Substitutions in a small helical binder and its interface with a dehydrogenase

The starting design is a 66-residue minibinder that rests its first and third helices against a 3-hydroxyacyl-CoA dehydrogenase NAD binding domain-containing protein. All structures and outcomes here come from computation, not from experiments.

The target sequence: MSGAEAQPCVRAVAVIGAGTAGRGFALACAAAGFHVVLEDVMPANLRKAEAEFAGLGAPAGRLEMALTVEDAVREADLAVDFVPDELESKLEIFSLLDRMAPPKTILCTPSEALSITDLASCVYRPERCVAVRGSLAPGGAVKVLYPPAATAGTLRAVEGFLGALGVGAQTEPDPDAPALMKNLVRNQT

The starting binder: REFTPEELEAHKQEGLAVRRLYVDEEVFAEIEAAVDGIDDMDDLKDYMVDSLKAISAEHKARGLIR

The two are predicted to dock like this:
Amino acid sequence: MSGAEAQPCVRAVAVIGAGTAGRGFALACAAAGFHVVLEDVMPANLRKAEAEFAGLGAPAGRLEMALTVEDAVREADLAVDFVPDELESKLEIFSLLDRMAPPKTILCTPSEALSITDLASCVYRPERCVAVRGSLAPGGAVKVLYPPAATAGTLRAVEGFLGALGVGAQTEPDPDAPALMKNLVRNQT
Amino acid sequence: REFTPEELEAHKQEGLAVRRLYVDEEVFAEIEAAVDGIDDMDDLKDYMVDSLKAISAEHKARGLIR
Repeated sequence: MSGAEAQPCVRAVAVIGAGTAGRGFALACAAAGFHVVLEDVMPANLRKAEAEFAGLGAPAGRLEMALTVEDAVREADLAVDFVPDELESKLEIFSLLDRMAPPKTILCTPSEALSITDLASCVYRPERCVAVRGSLAPGGAVKVLYPPAATAGTLRAVEGFLGALGVGAQTEPDPDAPALMKNLVRNQT
Repeated sequence: REFTPEELEAHKQEGLAVRRLYVDEEVFAEIEAAVDGIDDMDDLKDYMVDSLKAISAEHKARGLIR
């Protein structure tokens, strides 16, 4: 039997941040059959998620809570962060996830402003990083943006996950998005 | 987790390619020299975070980004 490091299908999902968007996403994943661990430092946000989950009928998956990122990502196939969409916040959470999550874990970030290539250049697993832009709710659609290092296995796993969640996906290379000023080099040549 | 010298070099080249987009030649030479002197993957990734934060702070200070 091969001990190969093929990218597994997504079954266990860590959701980082239990604000309104994170709770909604975690509940949608649990309803779609995923094993979800939702993390927040604030127990009150996790209690809101528990109450909302109890209101679901018979979801196909499950939802667990964690007060630490390390606990949330212990078994994760994919981690999605809902920290503020600004560079320092995303760098901090990507560094933490990269150190705490198993090597297999895909790091997925909703970001309308930041370059996933920039974020991936700061982590050990650039081949397992993606950004998503658009609506992650069932019936919605996103662009899945990937850095140059991304592997086909990562992209297939992400597409399968979004498909099972009921989210349309259009996968494309990370554009030259201007989260930072890219014209400095050009202006000097 | 352990990384081969080849993996370390690949991560160095990826990080340099990204940072080259955002700085002039003089600053890039400084970044390149700093990266060349790093032998440990953890130290490399700490530097990659710090350098990208420093670039962002400089762009904000110059009024180039918000």

The binder's first helix runs along target residues D118, S121, Y124 and P126. Its third helix covers C122 and reaches L87, L91, E92 and R99, while its tail lies near L180, M181 and L184. Residues numbered above 66 always belong to the target. Each mutant is compared with the parent, the best design up to that point.

We begin with K45→L in the third helix. The lysine lies against target C122, V123 and Y124 and hydrogen bonds to the V123 backbone. The mutant is expected to be a stronger binder and becomes the parent. Leucine gives up the hydrogen bond but keeps the same neighbors, which suggests that this largely nonpolar patch suits a hydrocarbon side chain better than a charged one.

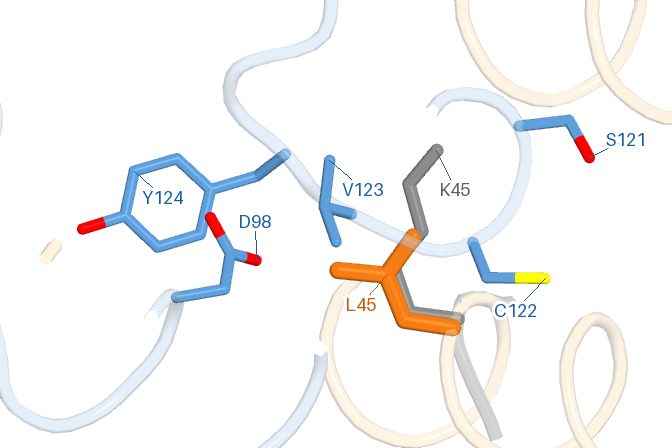
K45→L beside target C122, V123 and Y124, with the old side chain in gray, the new one in orange and target residues in blue. Throughout, dashed lines are the polar contacts of just the one model drawn; the description keeps to bonds found in a majority of the models.

R20→Y/L21→W places aromatics in the first helix, where R20 has no lasting target contact and L21 only grazes M181. Predicted binding is much weaker, and the parent stays. The mutant has no reliable placement on the target, so its contacts cannot tell us which substitution is responsible.

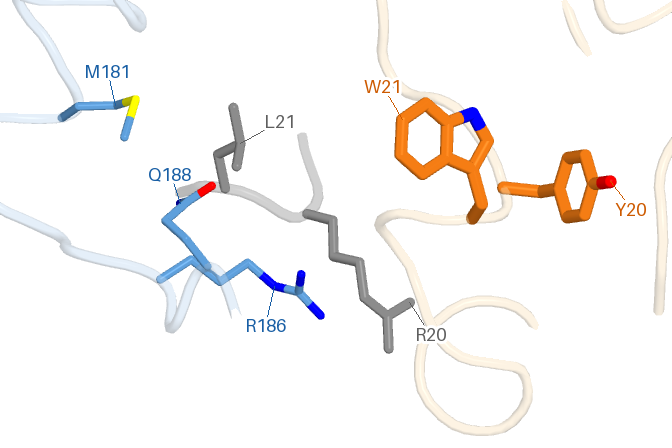
R20→Y/L21→W overlaid on the parent's pose, near target M181, R186 and Q188.

D42→E/L45→K lengthens an aspartate that has a backbone hydrogen bond with target R99, and restores lysine at the C122–Y124 patch. This pair is expected to bind much more weakly and is dropped. E42 only brushes R99 and Y124. K45 pairs with target D98 but sits near the positive R99, and the binder's D46–R99 and K53–E92 salt bridges disappear. Repulsion and lost packing may both contribute.

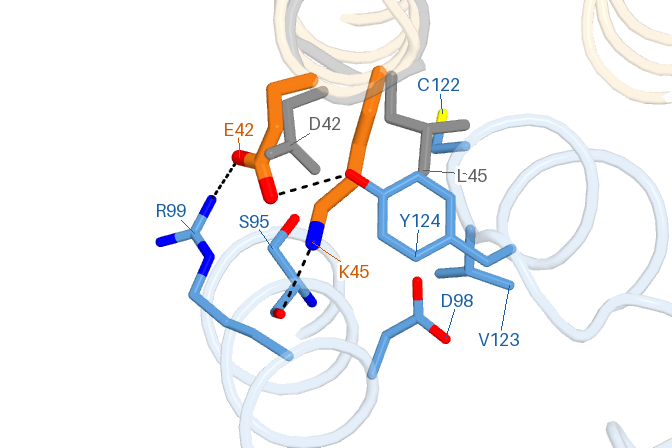
D42→E/L45→K with target D98, R99, C122, V123 and Y124.

R1→Y changes the N-terminal residue, which in the parent leans on target P103 and Y124. The prediction is a weaker binder, so arginine stays. Tyrosine finds no steady partner, and a new contact between binder L21 and target P178 apparently does not compensate.

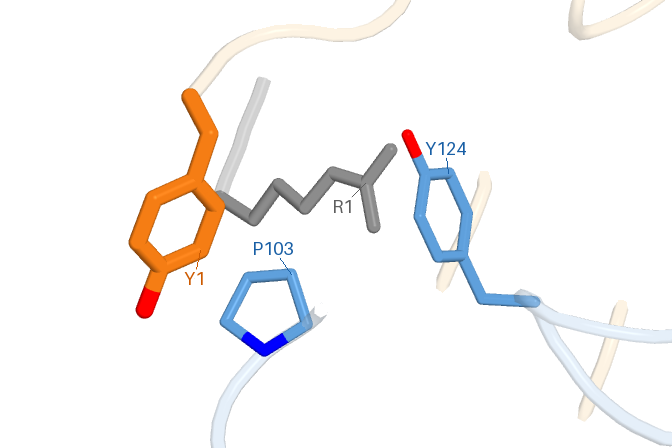
R1→Y near target P103 and Y124.

M48→L/H59→F alters two residues in the third helix: M48 rests on target C122, and H59 on L184. Much weaker binding is expected, and neither is kept. Both replacements are hydrophobic, yet no convincing pose emerges, leaving the cause unclear.

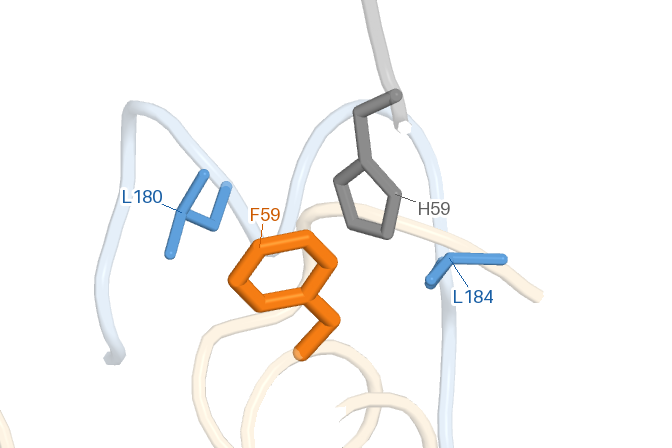
H59→F overlaid on the parent's pose, beside target L180 and L184.

L52→G removes a side chain that sits against target L91, D118 and C122. On its own, this substitution makes for a much weaker predicted binder, and it is discarded. Glycine barely reaches L87 and L91, and the binder shifts, forming new salt bridges but losing the hold of V18 and R19 on target S121. The leucine probably fills a hydrophobic space that helps seat both helices, and glycine's flexibility may also loosen the third.

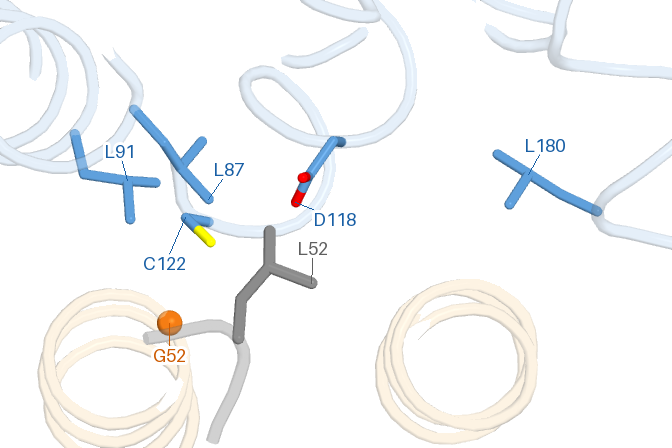
L52→G among target L87, L91, D118, C122 and L180.

R20→E/H59→F reverses a charge that makes no steady contact and again replaces the histidine on target L184. The mutant is expected to be a far weaker binder and is set aside. E20 stays off the target, F59 lies on L180, and the binder's V18–D118 and L52–L91 contacts are lost. Phenylalanine at 59 is now a suspect, though it has not been tested alone.

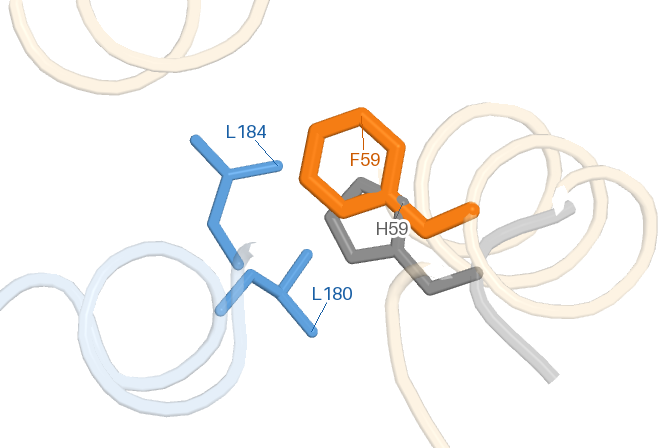
H59→F with target L180 and L184.

In E14→Q/V27→T, the glutamate only skims target A149, and the valine, in the second helix, has no regular contact. Expected binding is about unchanged, so the parent remains. Q14 settles against P126 and T27 stays clear of the target, consistent with mild changes at the interface's edge and beyond it.

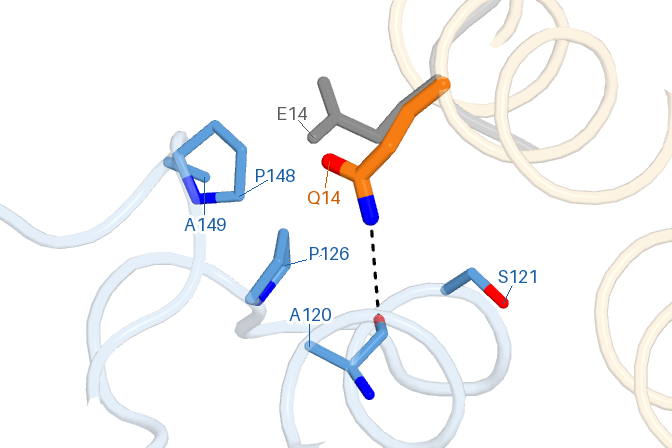
E14→Q near target S121, P126 and A149.

F3→L/V23→I changes two loop residues. F3 lies against target Y124, while V23 makes no steady contact. This one is predicted to bind far more weakly and goes no further. Neither new residue holds on to the target, and the binder's D46 loses its salt bridge to R99. Leucine may lack the reach and flat face that let phenylalanine meet Y124, although an effect of I23 cannot be excluded.

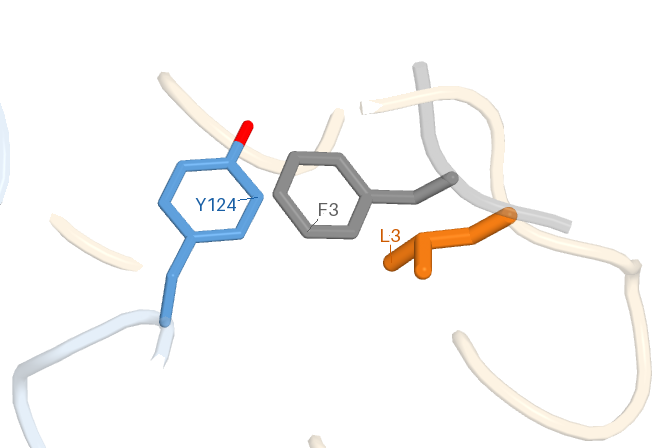
F3→L beside target Y124.

R1→V/L21→K replaces the arginine on target P103 and Y124, along with the leucine that grazes M181. The result is expected to be a stronger binder, and both substitutions pass into the new parent. V1 has no steady contact, but K21 forms a salt bridge with D118, hydrogen bonds to the D176 backbone and lies along P178. The pose shifts, bringing binder E14, A17 and V18 against M181, P178 and T117, respectively. Lysine suits such a site, with a hydrocarbon stem for the proline and a positive tip for the oxygens. It is the likelier contributor, though the pair was only tested together.

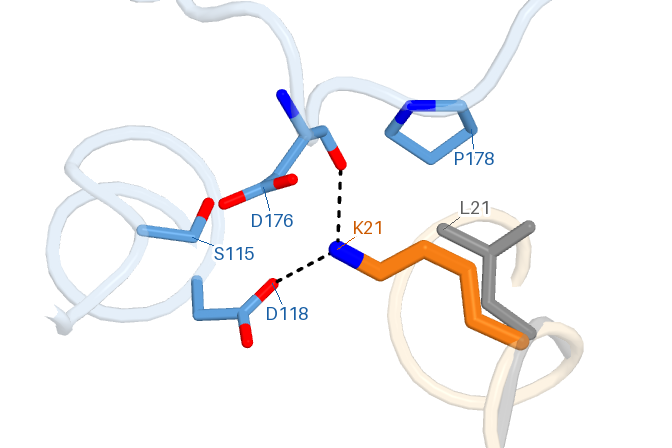
L21→K near target D118, D176 and P178, with the earlier binder overlaid on the new pose.

E14→F/A17→E works on that rearranged surface, where E14 touches target M181 and pairs with R186, and A17 sits against P178 and M181. Binding is expected to stay about level, and the parent is retained. F14 spreads over T117, A120, S121 and P126, E17 keeps the P178 contact, and binder H11 loses P126. The new packing may simply offset what is given up.

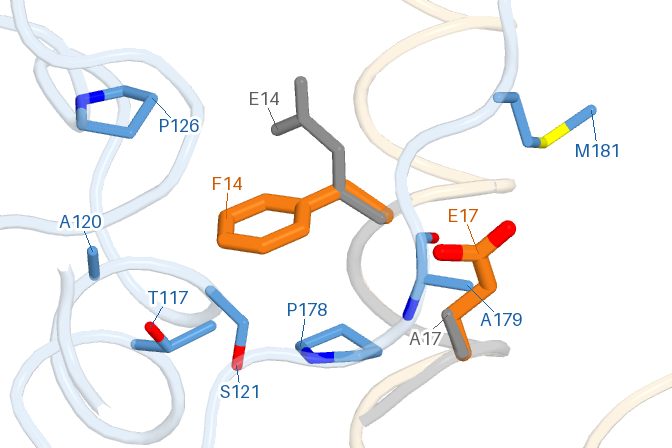
E14→F/A17→E with target T117, A120, S121, P126, P178 and M181.

A17→M/K21→L enlarges the alanine on target P178 and M181 and reverts the lysine that reaches D118, D176 and P178. A much weaker binder is predicted, so the pair is rejected. M17 finds no partner, L21 touches M181, and the pose moves, undoing the binder's E14–M181 and V18–T117 contacts. This supports a role for lysine's polar bonds, which leucine cannot make, though methionine may share the blame.

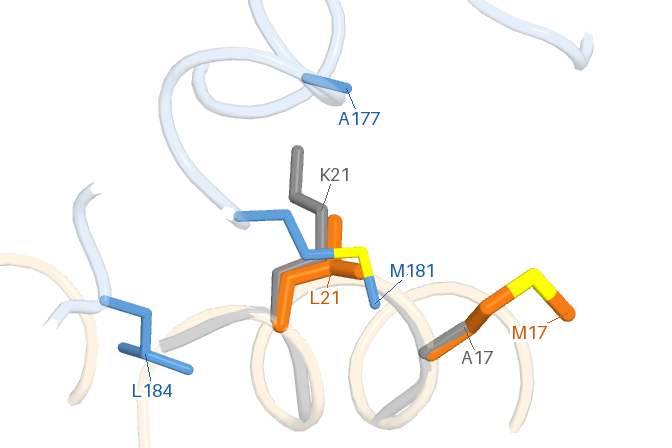
A17→M/K21→L near target A177, M181 and L184, with the earlier binder overlaid on the new pose.

M48→G/L52→E removes the methionine on target C122 and puts an acid in place of the leucine on L87, L91 and D118. Expected binding becomes far weaker, and neither substitution survives. There is no dependable pose to inspect, but a glutamate would plausibly be unwelcome between leucines and another acid, especially with the packing at 48 gone.

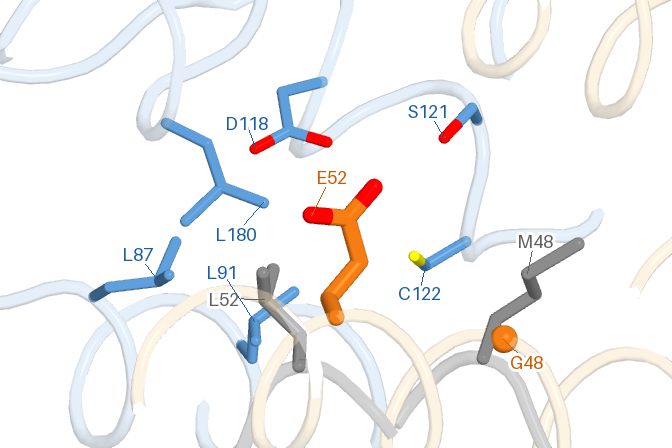
M48→G/L52→E with target L87, L91, D118, C122 and L180.

E14→P puts proline in the first helix, replacing the glutamate that meets target M181 and R186. The mutant is expected to be a weaker binder and is not kept. P14 makes no steady contact, and as the pose shifts, the binder's A17–P178 contact and K21–D176 hydrogen bond go. Since mutants with glutamine or phenylalanine here held level, proline's disruption of the helix is a likelier cause than the missing charge.

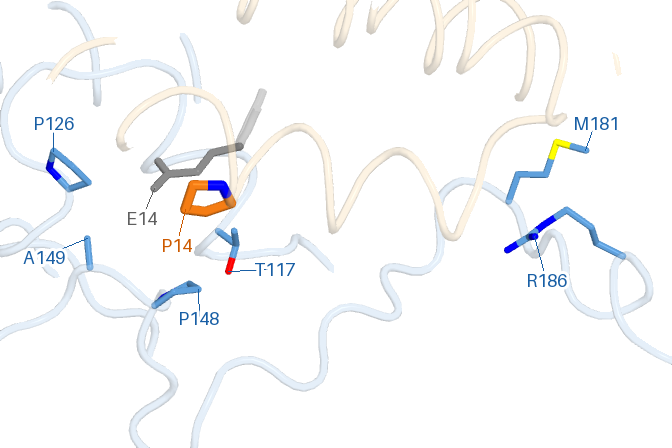
E14→P near target T117, P126, M181 and R186.

M48→E/R66→D introduces acids at the methionine on target C122 and at the C-terminal arginine, which lies against E86. The prediction is for much weaker binding, and the parent stands. No trustworthy pose is found. Burying a charge against C122 and placing an acid near E86 could each be costly.

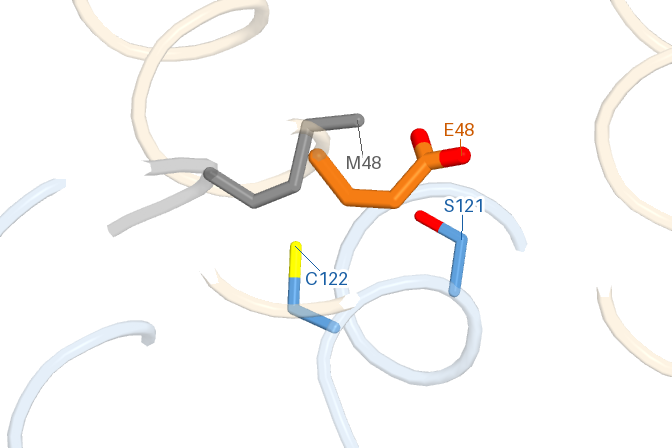
M48→E beside target S121 and C122.

L45→Q/M48→F changes the leucine covering target C122, V123 and Y124 and the methionine next to it on C122. This mutant is expected to be much weaker as a binder and is left behind. The pose shifts, with F48 still on C122 but Q45 touching only Y124. A polar amide may cover this patch poorly, and a rigid ring may fit less easily than flexible methionine.

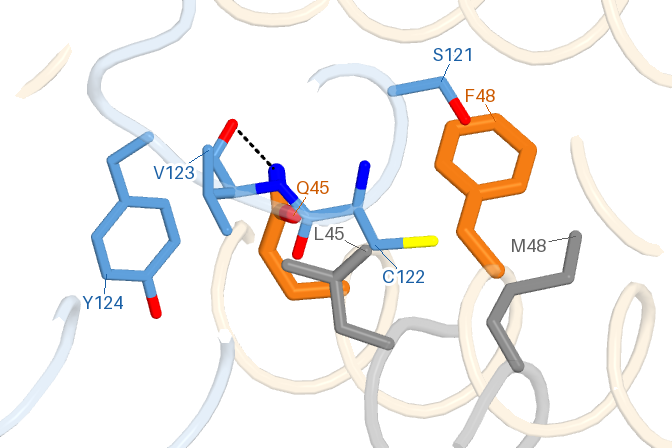
L45→Q/M48→F with target S121, C122, V123 and Y124.

E7→Q/Y22→N alters a glutamate without steady contacts and a tyrosine that both rests on and hydrogen bonds to target D118. Far weaker binding is expected, so both original residues stay. Neither replacement engages the target, and the binder shifts, pulling E14 off M181 and A17 off P178. Asparagine is probably too short to stand in for tyrosine, though Q7 could also matter.

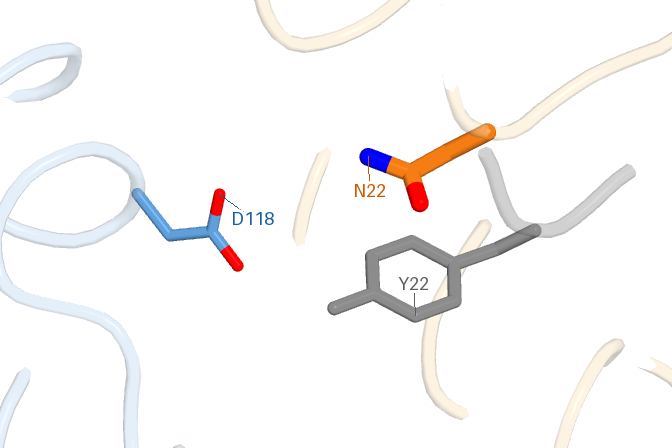
Y22→N beside target D118.

D42→W/R66→W replaces an aspartate that now hydrogen bonds to target Y124 and the arginine lying against E86. The mutant is expected to be a stronger binder, and it becomes the parent. W42 rests on R99 and Y124, and W66 on L87. Binder V1 gains contact with Y124 as M41 loses it, and K53 meets E88. Broad tryptophan rings suit arginine, tyrosine and leucine surfaces alike, so either or both may account for the gain.

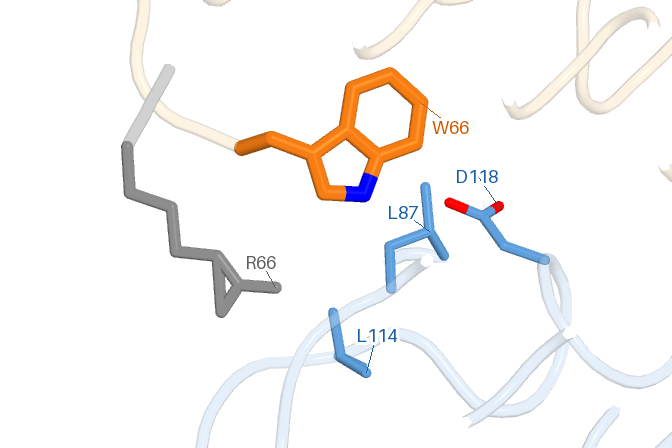
R66→W near target L87, L114 and D118, with the earlier binder overlaid on the new pose.

That mutant is the best design overall, carrying R1→V/L21→K/D42→W/K45→L/R66→W. Its modelled interface is confident, and it is expected to be a much stronger binder than the starting design.

The final sequence: VEFTPEELEAHKQEGLAVRRKYVDEEVFAEIEAAVDGIDDMWDLLDYMVDSLKAISAEHKARGLIW

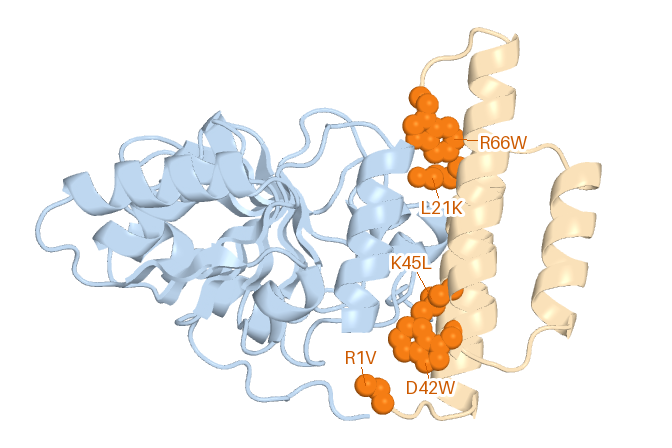
The final complex, with the target in pale blue, the binder in pale orange and side chains that differ from the start as orange spheres.

For this target, the predictions favor a hydrophobic third helix, with leucine at binder position 45 over C122–Y124 and leucine at 52 against L87 and L91. These two have the most direct support, from single substitutions. Methionine at 48 also looks worth keeping, since every mutant that replaced it had much weaker predicted binding, although each carried a second change. Around this center, the favored design has aromatics at 3 and 42 for target Y124 and at 66 for L87, and keeps the D46–R99 and K53–E92 salt bridges. On the first helix, it meets target D118 with a lysine at 21 and a tyrosine at 22, while position 14 tolerates quite different side chains. The predictions argue against glycine at 52 and proline at 14 and, less directly, against charged or polar residues at 45, 48 and 52, a short side chain at 22, and phenylalanine at 59.